A minibinder against an Oleaceae S-protein homolog

The binder covered a patch of beta strands and neighbouring loops on an S-protein homolog from Oleaceae, the olive family. This surface offered a strand edge available for backbone pairing, a cluster of aromatic and aliphatic side chains, and charges of both signs.

Target sequence: MMGSFDIKLVMLSVNLLFVTLLEAYPESHVTIIGRVEKGTLTIHCYSGDNDLGIRNLAYDRSFEFSFVPNILGNTKFFCTFTTQFGSGNYAVYDHKMETERCGLNCVWYIEEKGPCLVLNPEKNLWCQPWKNPGKWLHETHQN

Starting binder, 68 residues: MEIRIRVRMSPEDADALVAGIRERVPDEEERERALRLVAENAYRDGDKIVVKLLEEDADVILRTFERQ

Backbone model:
Amino acid sequence: MMGSFDIKLVMLSVNLLFVTLLEAYPESHVTIIGRVEKGTLTIHCYSGDNDLGIRNLAYDRSFEFSFVPNILGNTKFFCTFTTQFGSGNYAVYDHKMETERCGLNCVWYIEEKGPCLVLNPEKNLWCQPWKNPGKWLHETHQN
Amino acid sequence: MEIRIRVRMSPEDADALVAGIRERVPDEEERERALRLVAENAYRDGDKIVVKLLEEDADVILRTFERQ
């Protein structure tokens, strides 16, 4: 008699613990911050399963999203950035980037020279050049 | 996968967002839902206001915010 009740209670307790542990699992965050002073930054972020839409960011505005990464380690997000200084499609999150570069908070400053990731815990920037440089990049600055 | 979007703004921009939803969202049901989502999901983080939403709930709010 006690064995049947005890088994159901144990299974319920295990399920509650499992749910609690899953809810406590840390979220990963991606933040895109516009740092192009003139013109607009257009961003389009997506994964294989989700399209986060096309957005325009003014200077010093941000777009932030969070998620719990896939336990298989294959969660990946891309953003297409478009500015008057350049454009390109970049991986802004993957498992290797989280573990080796940004930790749980992947922060990207989108600058005139290109997208720049904040490296944690050091807080220095790792910048990539624009994959498609703008026609006006140097002429705008030499004015 | 469940994706949450955070909209970070000044208190002044938060007031403008609420006003913008009232002025520029024509459908009454959508407007009232958007206002409720802001009211129920806003919190202060330092000197900023953050509205944290499921991605599926965020469209009207993000469109309105981006237009200010």

The binder's first strand paired with the target's edge, its N-terminal loop lay against the hydrophobic cluster, and its first and third helices reached target arginines. However plausible, all structures and binding effects here were computed, not measured. Each step was made on the current lead, the best design up to that point, and compared with it.

Step 1 combined the replacements R6N and D13L. Binder R6, in the first strand, had rested against target E64, joined to it by a salt bridge and a backbone hydrogen bond, while D13 in the first helix had paired with target R61. Carrying these replacements, the binder was predicted to be weaker than the starting design. The model could not place it reliably. Lost charge pairing may have been the cause, but neither replacement could be singled out.

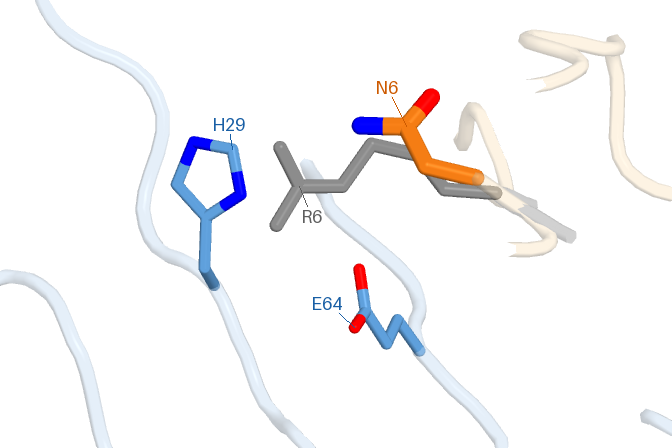
R6N near target H29 and E64, with the variant laid onto the earlier design's pose, the old side chain gray, the new one orange and target residues blue. The close-ups each come from a single predicted structure, whose polar contacts are dashed; the text follows the consensus of the predictions, so the two can differ.

Step 2 made K52I in the binder's third strand, where the lysine had formed a salt bridge with target E27. The variant's predicted affinity sank below that of the current lead. Its position on the target was uncertain, though the starting interface may have relied on an attraction that isoleucine could not supply.

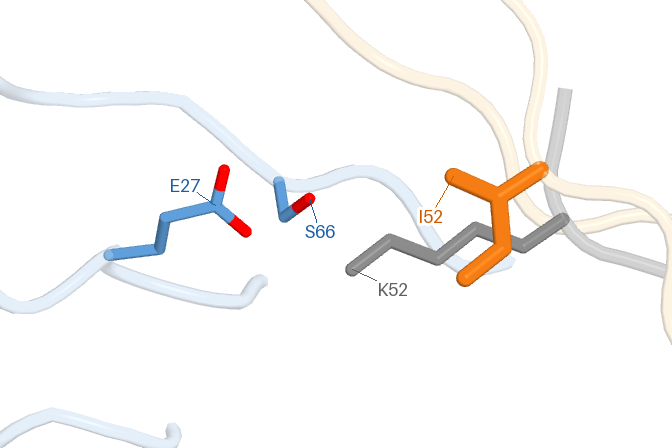
K52I beside target E27 and S66.

Step 3 reversed a charge in the N-terminal loop with E2K. The glutamate had only grazed target S66 and F67. Relative to the current lead, E2K seemed in the model to disfavor complex formation. No dependable arrangement emerged, and the faint original contacts did not explain the loss.

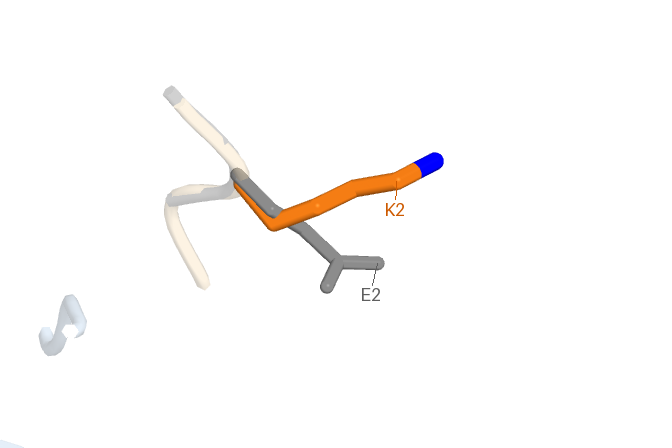
E2K, with no target residue close enough to be drawn.

Step 4 made E66Q in the third helix, at a glutamate that had formed a salt bridge with target R55. With this replacement, predicted binding suffered, and the starting design remained the lead. The new contacts could not be assigned with confidence. Glutamine is about the size of glutamate but neutral, which suggested that negative charge mattered here.

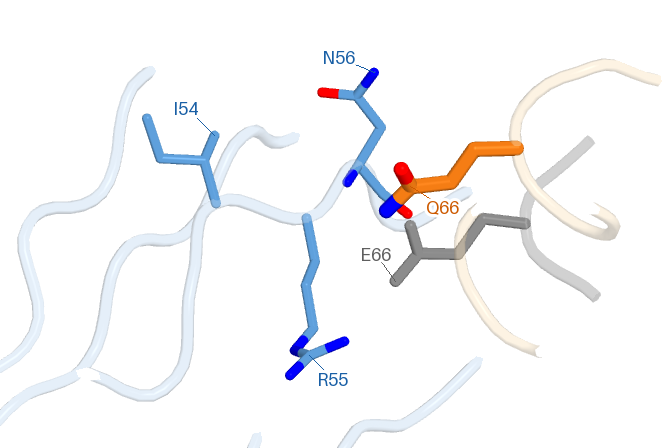
E66Q beside target I54, R55 and N56.

Step 5 made R6F, replacing the first-strand arginine that had lain against target E64 and paired with its charge. Carrying R6F, the binder was predicted to be far stronger, and it became the current lead. The phenylalanine kept the backbone hydrogen bond and spread across target H29, E64, F65 and S66. Elsewhere, binder E55 and the backbone of M1 gained hydrogen bonds to target N50, and binder D59 gained a salt bridge with target R55, while binder K52 lost its bridge to target E27. A flat ring covering the strand surface probably seated the binder better than a flexible, charged side chain had.

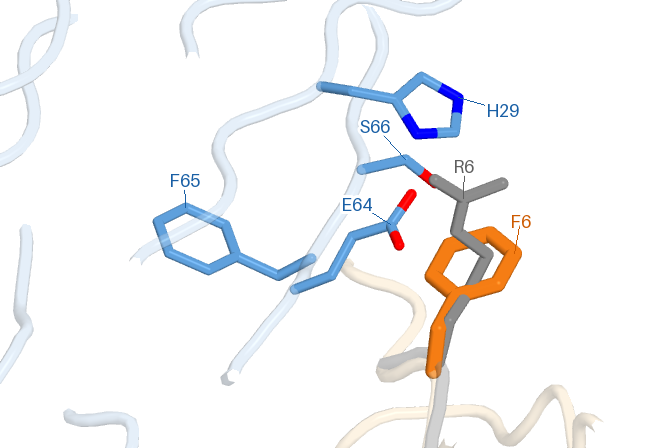
R6F with target H29, E64, F65 and S66.

Step 6 combined D13E and E66K. Binder D13 had formed a salt bridge with target R61, and E66 had both leaned on target R55 and paired with its charge. The variant's computed affinity fell far below that of the current lead. E13 kept its bridge, but K66 found no lasting contact and the binder shifted. Binder D59 and L62 parted from target R55, and M1 lost its hydrogen bond to target N50. Repulsion between the lysine and target R55 was plausible, although this step alone could not separate the replacements.

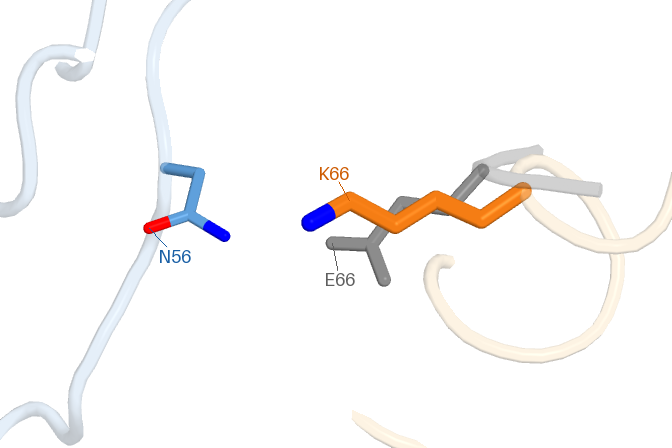
E66K near target N56, with the old binder laid onto the new pose.

Step 7 combined R4T and R33K. In the first strand, R4 had made a salt bridge with target E27 and a backbone hydrogen bond with target S66, whereas R33 in the second helix had no persistent target contact. Relative to the current lead, the pair was predicted to favor complex formation, and both were carried forward. T4 kept the backbone bond without the salt bridge, and K33 also stayed out of steady contact. Threonine's preference for beta strands offered a possible reason, but either replacement could have contributed.

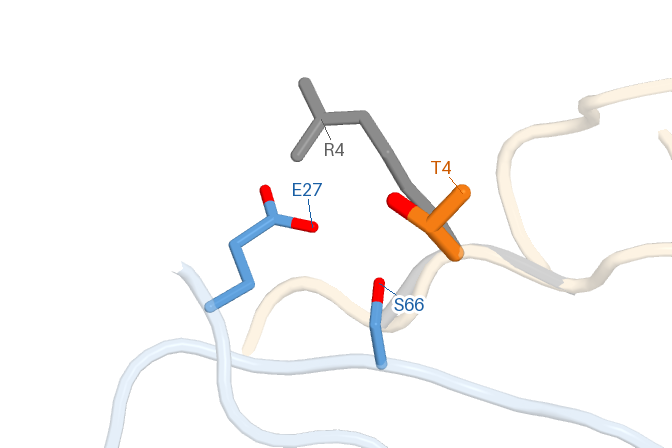
R4T beside target E27 and S66.

Step 8 made T4R while leaving K33 in place. The threonine had held target S66 through its backbone. With arginine restored, modelled binding suffered greatly, so T4 stayed. The backbone bond remained and the bridge to target E27 returned, but binder M1 lost its hydrogen bond to target N50 and binder D59 its bridge to target R55. This isolated position 4 as important. Threonine may have steadied the paired strand in a way that outweighed the arginine's salt bridge.

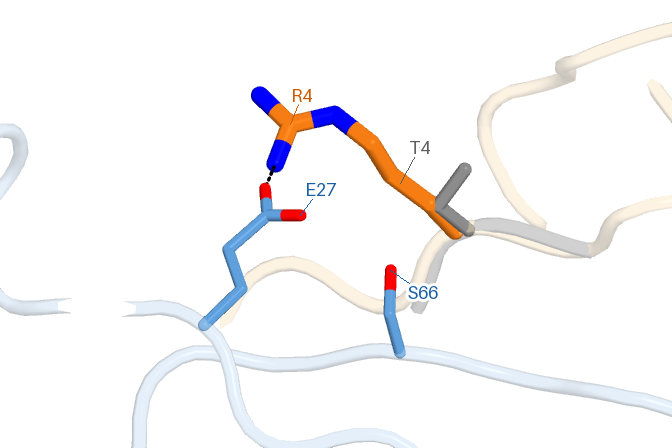
T4R beside target E27 and S66.

Step 9 made D13E alone, lengthening the first-helix acid that had paired with target R61. The variant's predicted affinity stayed about level with the current lead, which kept D13. The salt bridge persisted, so either acid apparently could reach the arginine. This also pointed to E66K as the likelier source of the loss in step 6.

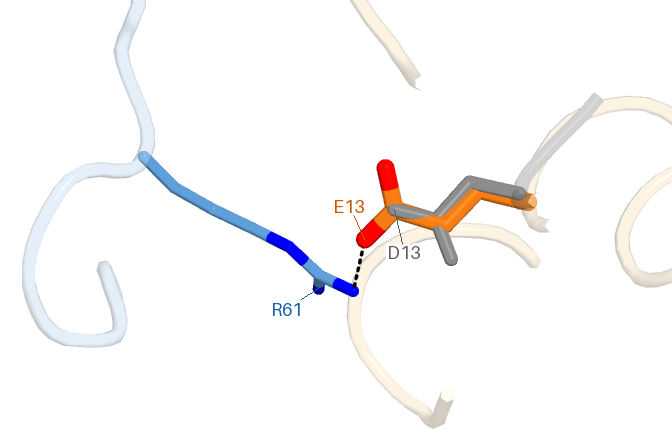
D13E with target R61.

Step 10 made Q68L at the binder's C terminus, where the glutamine had only brushed target R61. Relative to the current lead, Q68L seemed to favor complex formation in the calculations, and the variant took over as lead. The leucine touched target R61 just as lightly, so the contacts left the gain unexplained.

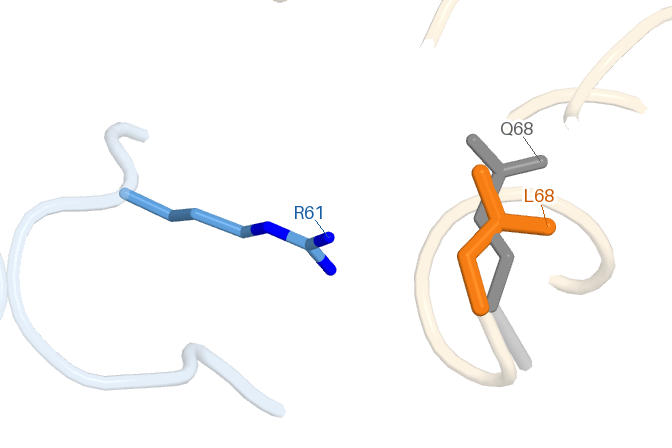
Q68L near target R61.

Step 11 made E66H. In the current lead, this third-helix glutamate rested against target R55 and N56. With histidine there, predicted binding suffered, and E66 was retained. The ring lay against target R55 and L57, and binder F65 lost its backbone hydrogen bond to target R61. As with glutamine and lysine, removing negative charge near target R55 may have been costly, even though this lead showed no direct salt bridge from E66.

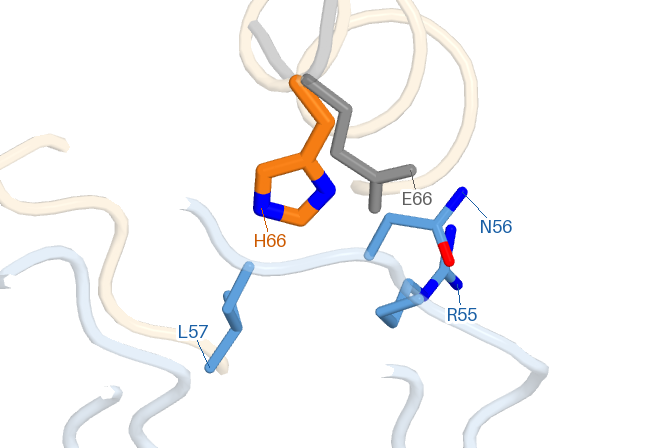
E66H with target R55, N56 and L57.

Step 12 made F6S, replacing the first-strand ring that had covered target H29, E64, F65 and S66. Carrying F6S, the binder was expected to be far weaker than the current lead. Serine kept only the backbone bond and packing with target E64. Binder K52 regained its bridge to target E27 and binder L62 met target F63, but these apparently could not make up for the surface the ring had buried.

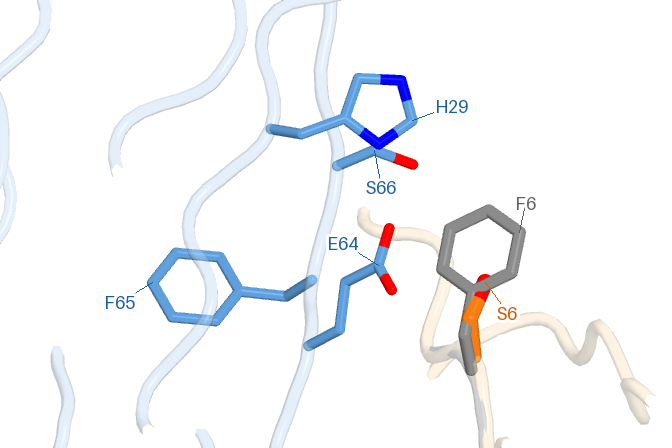
F6S with target H29, E64, F65 and S66.

Step 13 made E55N in the third helix. The glutamate had hydrogen bonded to target N50 and leaned on target L52. The variant's computed affinity remained about level with the current lead, and it was not adopted. Asparagine still lay against target L52 and bonded instead to the backbone of target D51, so one polar contact probably stood in for another.

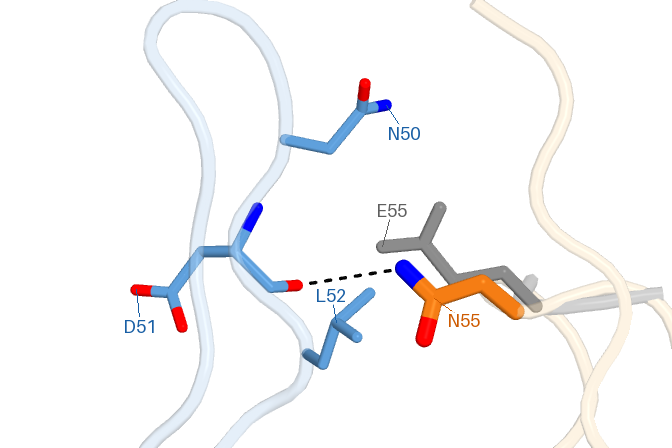
E55N beside target N50, D51 and L52.

Step 14 combined I3V and F65W. Binder I3, in the N-terminal loop, had nestled among target N50, L52, F65 and F77. The binder's own F65, in the third helix, had lain against target R61 and made a backbone hydrogen bond to it. Relative to the current lead, the pair was predicted to leave complex formation essentially unaffected, and neither was kept. Both new residues preserved those contacts, while binder E66 gained a salt bridge with target R55 and binder D13 lost its bridge to target R61. These conservative changes seemed tolerated, although opposing effects could have cancelled.

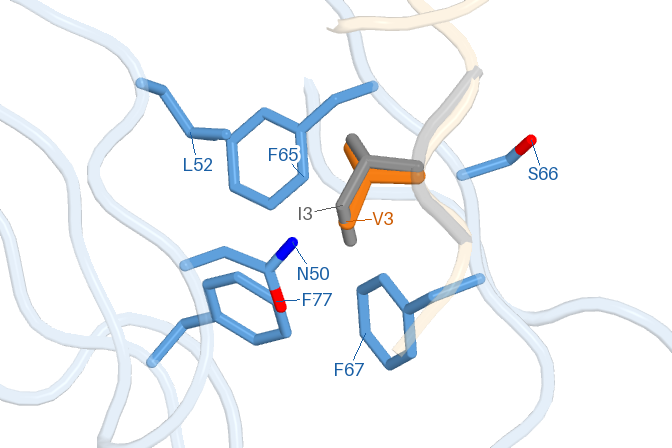
I3V among target N50, L52, F65, S66, F67 and F77.

Step 15 combined E55T and E66S in the third helix. Binder E55 had engaged target N50 and L52, and E66 had rested on target R55 and N56. With this pair, modelled binding suffered badly, and the lead stood. T55 only skimmed target L52, and S66 scarcely reached target N56. The salt bridge from binder D59 to target R55 and the backbone bond from binder F65 to target R61 also disappeared. The shorter, neutral side chains probably loosened the helix's hold, though the share of each was unknown.

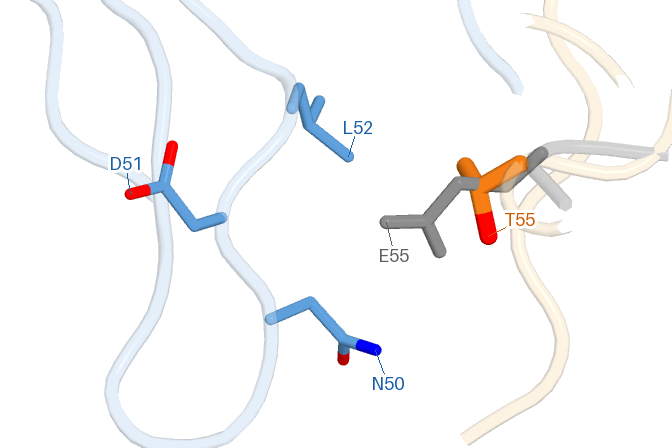
E55T beside target N50, D51 and L52.

Step 16 made I3Y, at the loop isoleucine that had sat among target N50, L52, F65 and F77. Carrying I3Y, the binder was predicted to be much weaker than the current lead. No trustworthy bound structure was obtained. Tyrosine's rigid ring and polar hydroxyl may have been a poor fit for this largely hydrophobic space.

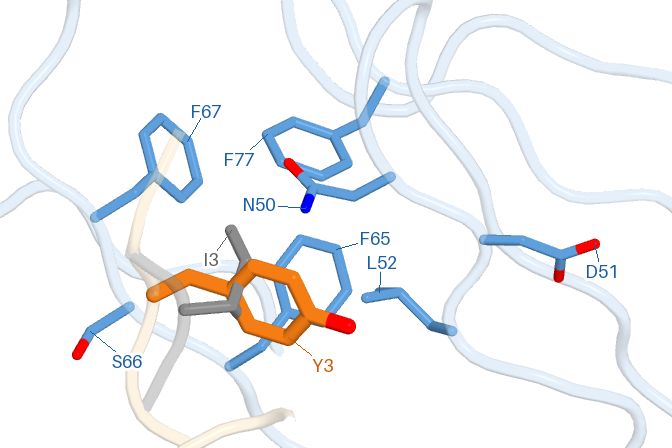
I3Y with surrounding target residues, including N50, L52, F65 and F77.

Step 17 combined I3M and E55I. Binder I3 had occupied that same cluster, and E55 had bonded to target N50 while touching target L52. The variant's predicted affinity dropped far below that of the current lead. M3 kept the old contacts and added target F67, I55 retained only target L52, and binder I5 reached target F65. However, binder F6 lost touch with target F65, and the backbone bonds from binder M1 to target N50 and from binder F65 to target R61 were lost. A longer side chain at position 3, lost polarity at position 55, or both may have unsettled the fit.

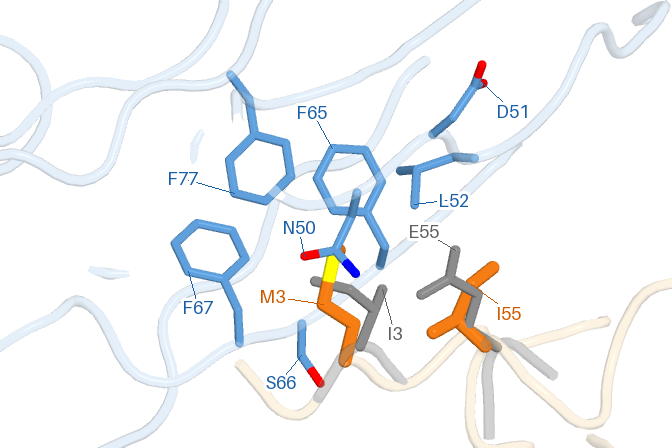
I3M and E55I with target residues including N50, L52, F65, F67 and F77.

Step 18 combined F6I and D59A. Binder F6 had spanned target H29, E64, F65 and S66, and D59 in the third helix had paired with target R55. Relative to the current lead, the pair was computed to disfavor complex formation strongly. I6 kept only the backbone bond and packing with target E64, and A59 made no stable contact. Binder E66 picked up a bridge to target R55, while binder F65 stopped resting on target R61. Losing either the ring's coverage or the acid's charge could have accounted for the decline.

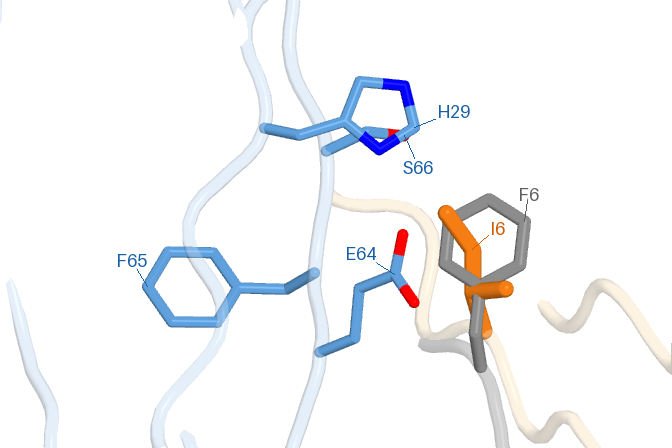
F6I with target H29, E64, F65 and S66.

Step 19 made G20A in the first helix, at a glycine with no sustained target contact. With this replacement, predicted binding was about unchanged, and the lead kept G20. The alanine did not engage the target either. Alanine generally stabilizes helices relative to glycine, but no benefit was apparent here.

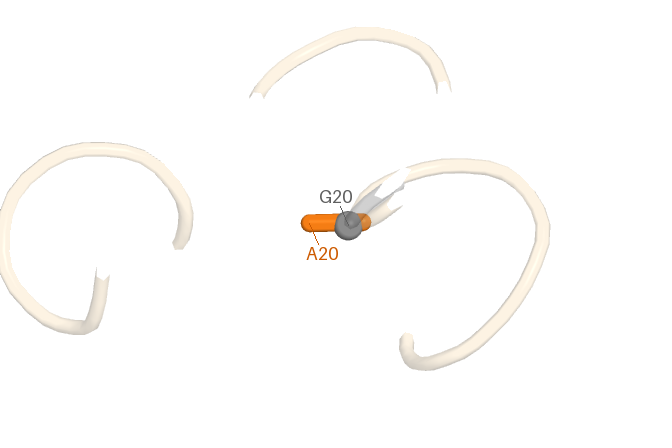
G20A, with no target residue close enough to be drawn.

The best design overall came from step 10. It carried R4T, R6F, R33K and Q68L, had a confidently modelled interface, and was predicted to bind far better than the starting design.

Final binder: MEITIFVRMSPEDADALVAGIRERVPDEEEREKALRLVAENAYRDGDKIVVKLLEEDADVILRTFERL

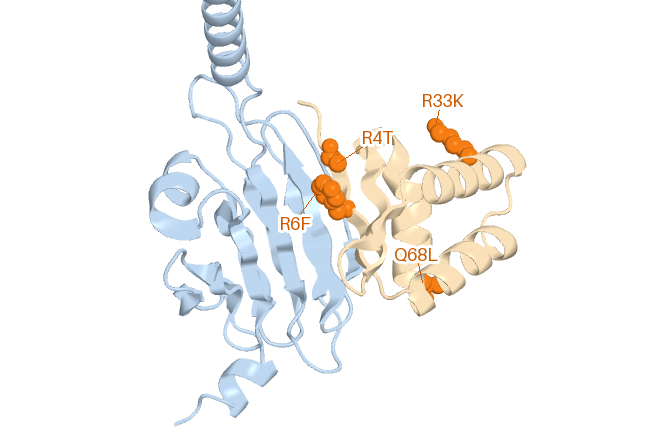
The whole final complex, with the target pale blue, the binder pale orange and the side chains that differ from the start shown as orange spheres.

The predictions favored a binder strand paired through its backbone with target E64 and S66, bearing threonine rather than arginine at position 4 and phenylalanine at position 6 to cover target H29 and the adjacent strand. Hydrophobic binder residues M1, I3 and I5 met the cluster of target L52, F63, F65, F67 and F77, with a compact, branched side chain apparently suiting position 3. Around this core, the favored designs had an acid at binder position 13 for target R61, acids at 59 and 66 near target R55, and glutamate or asparagine at 55 to hydrogen bond with the target's N50 loop. Binder R8 paired with target E64, and binder L62 and F65 lay against the target's arginines, though none was varied alone. Leucine was favored at position 68 for no evident structural reason.

The predictions argued against giving up the ring at binder position 6, placing tyrosine at 3 or removing the acid at 66, and, in the starting design, against E2K and K52I. An extra salt bridge was not enough in itself, since positions 4 and 6 both fared better in the models with a neutral side chain that seemed to suit the strand.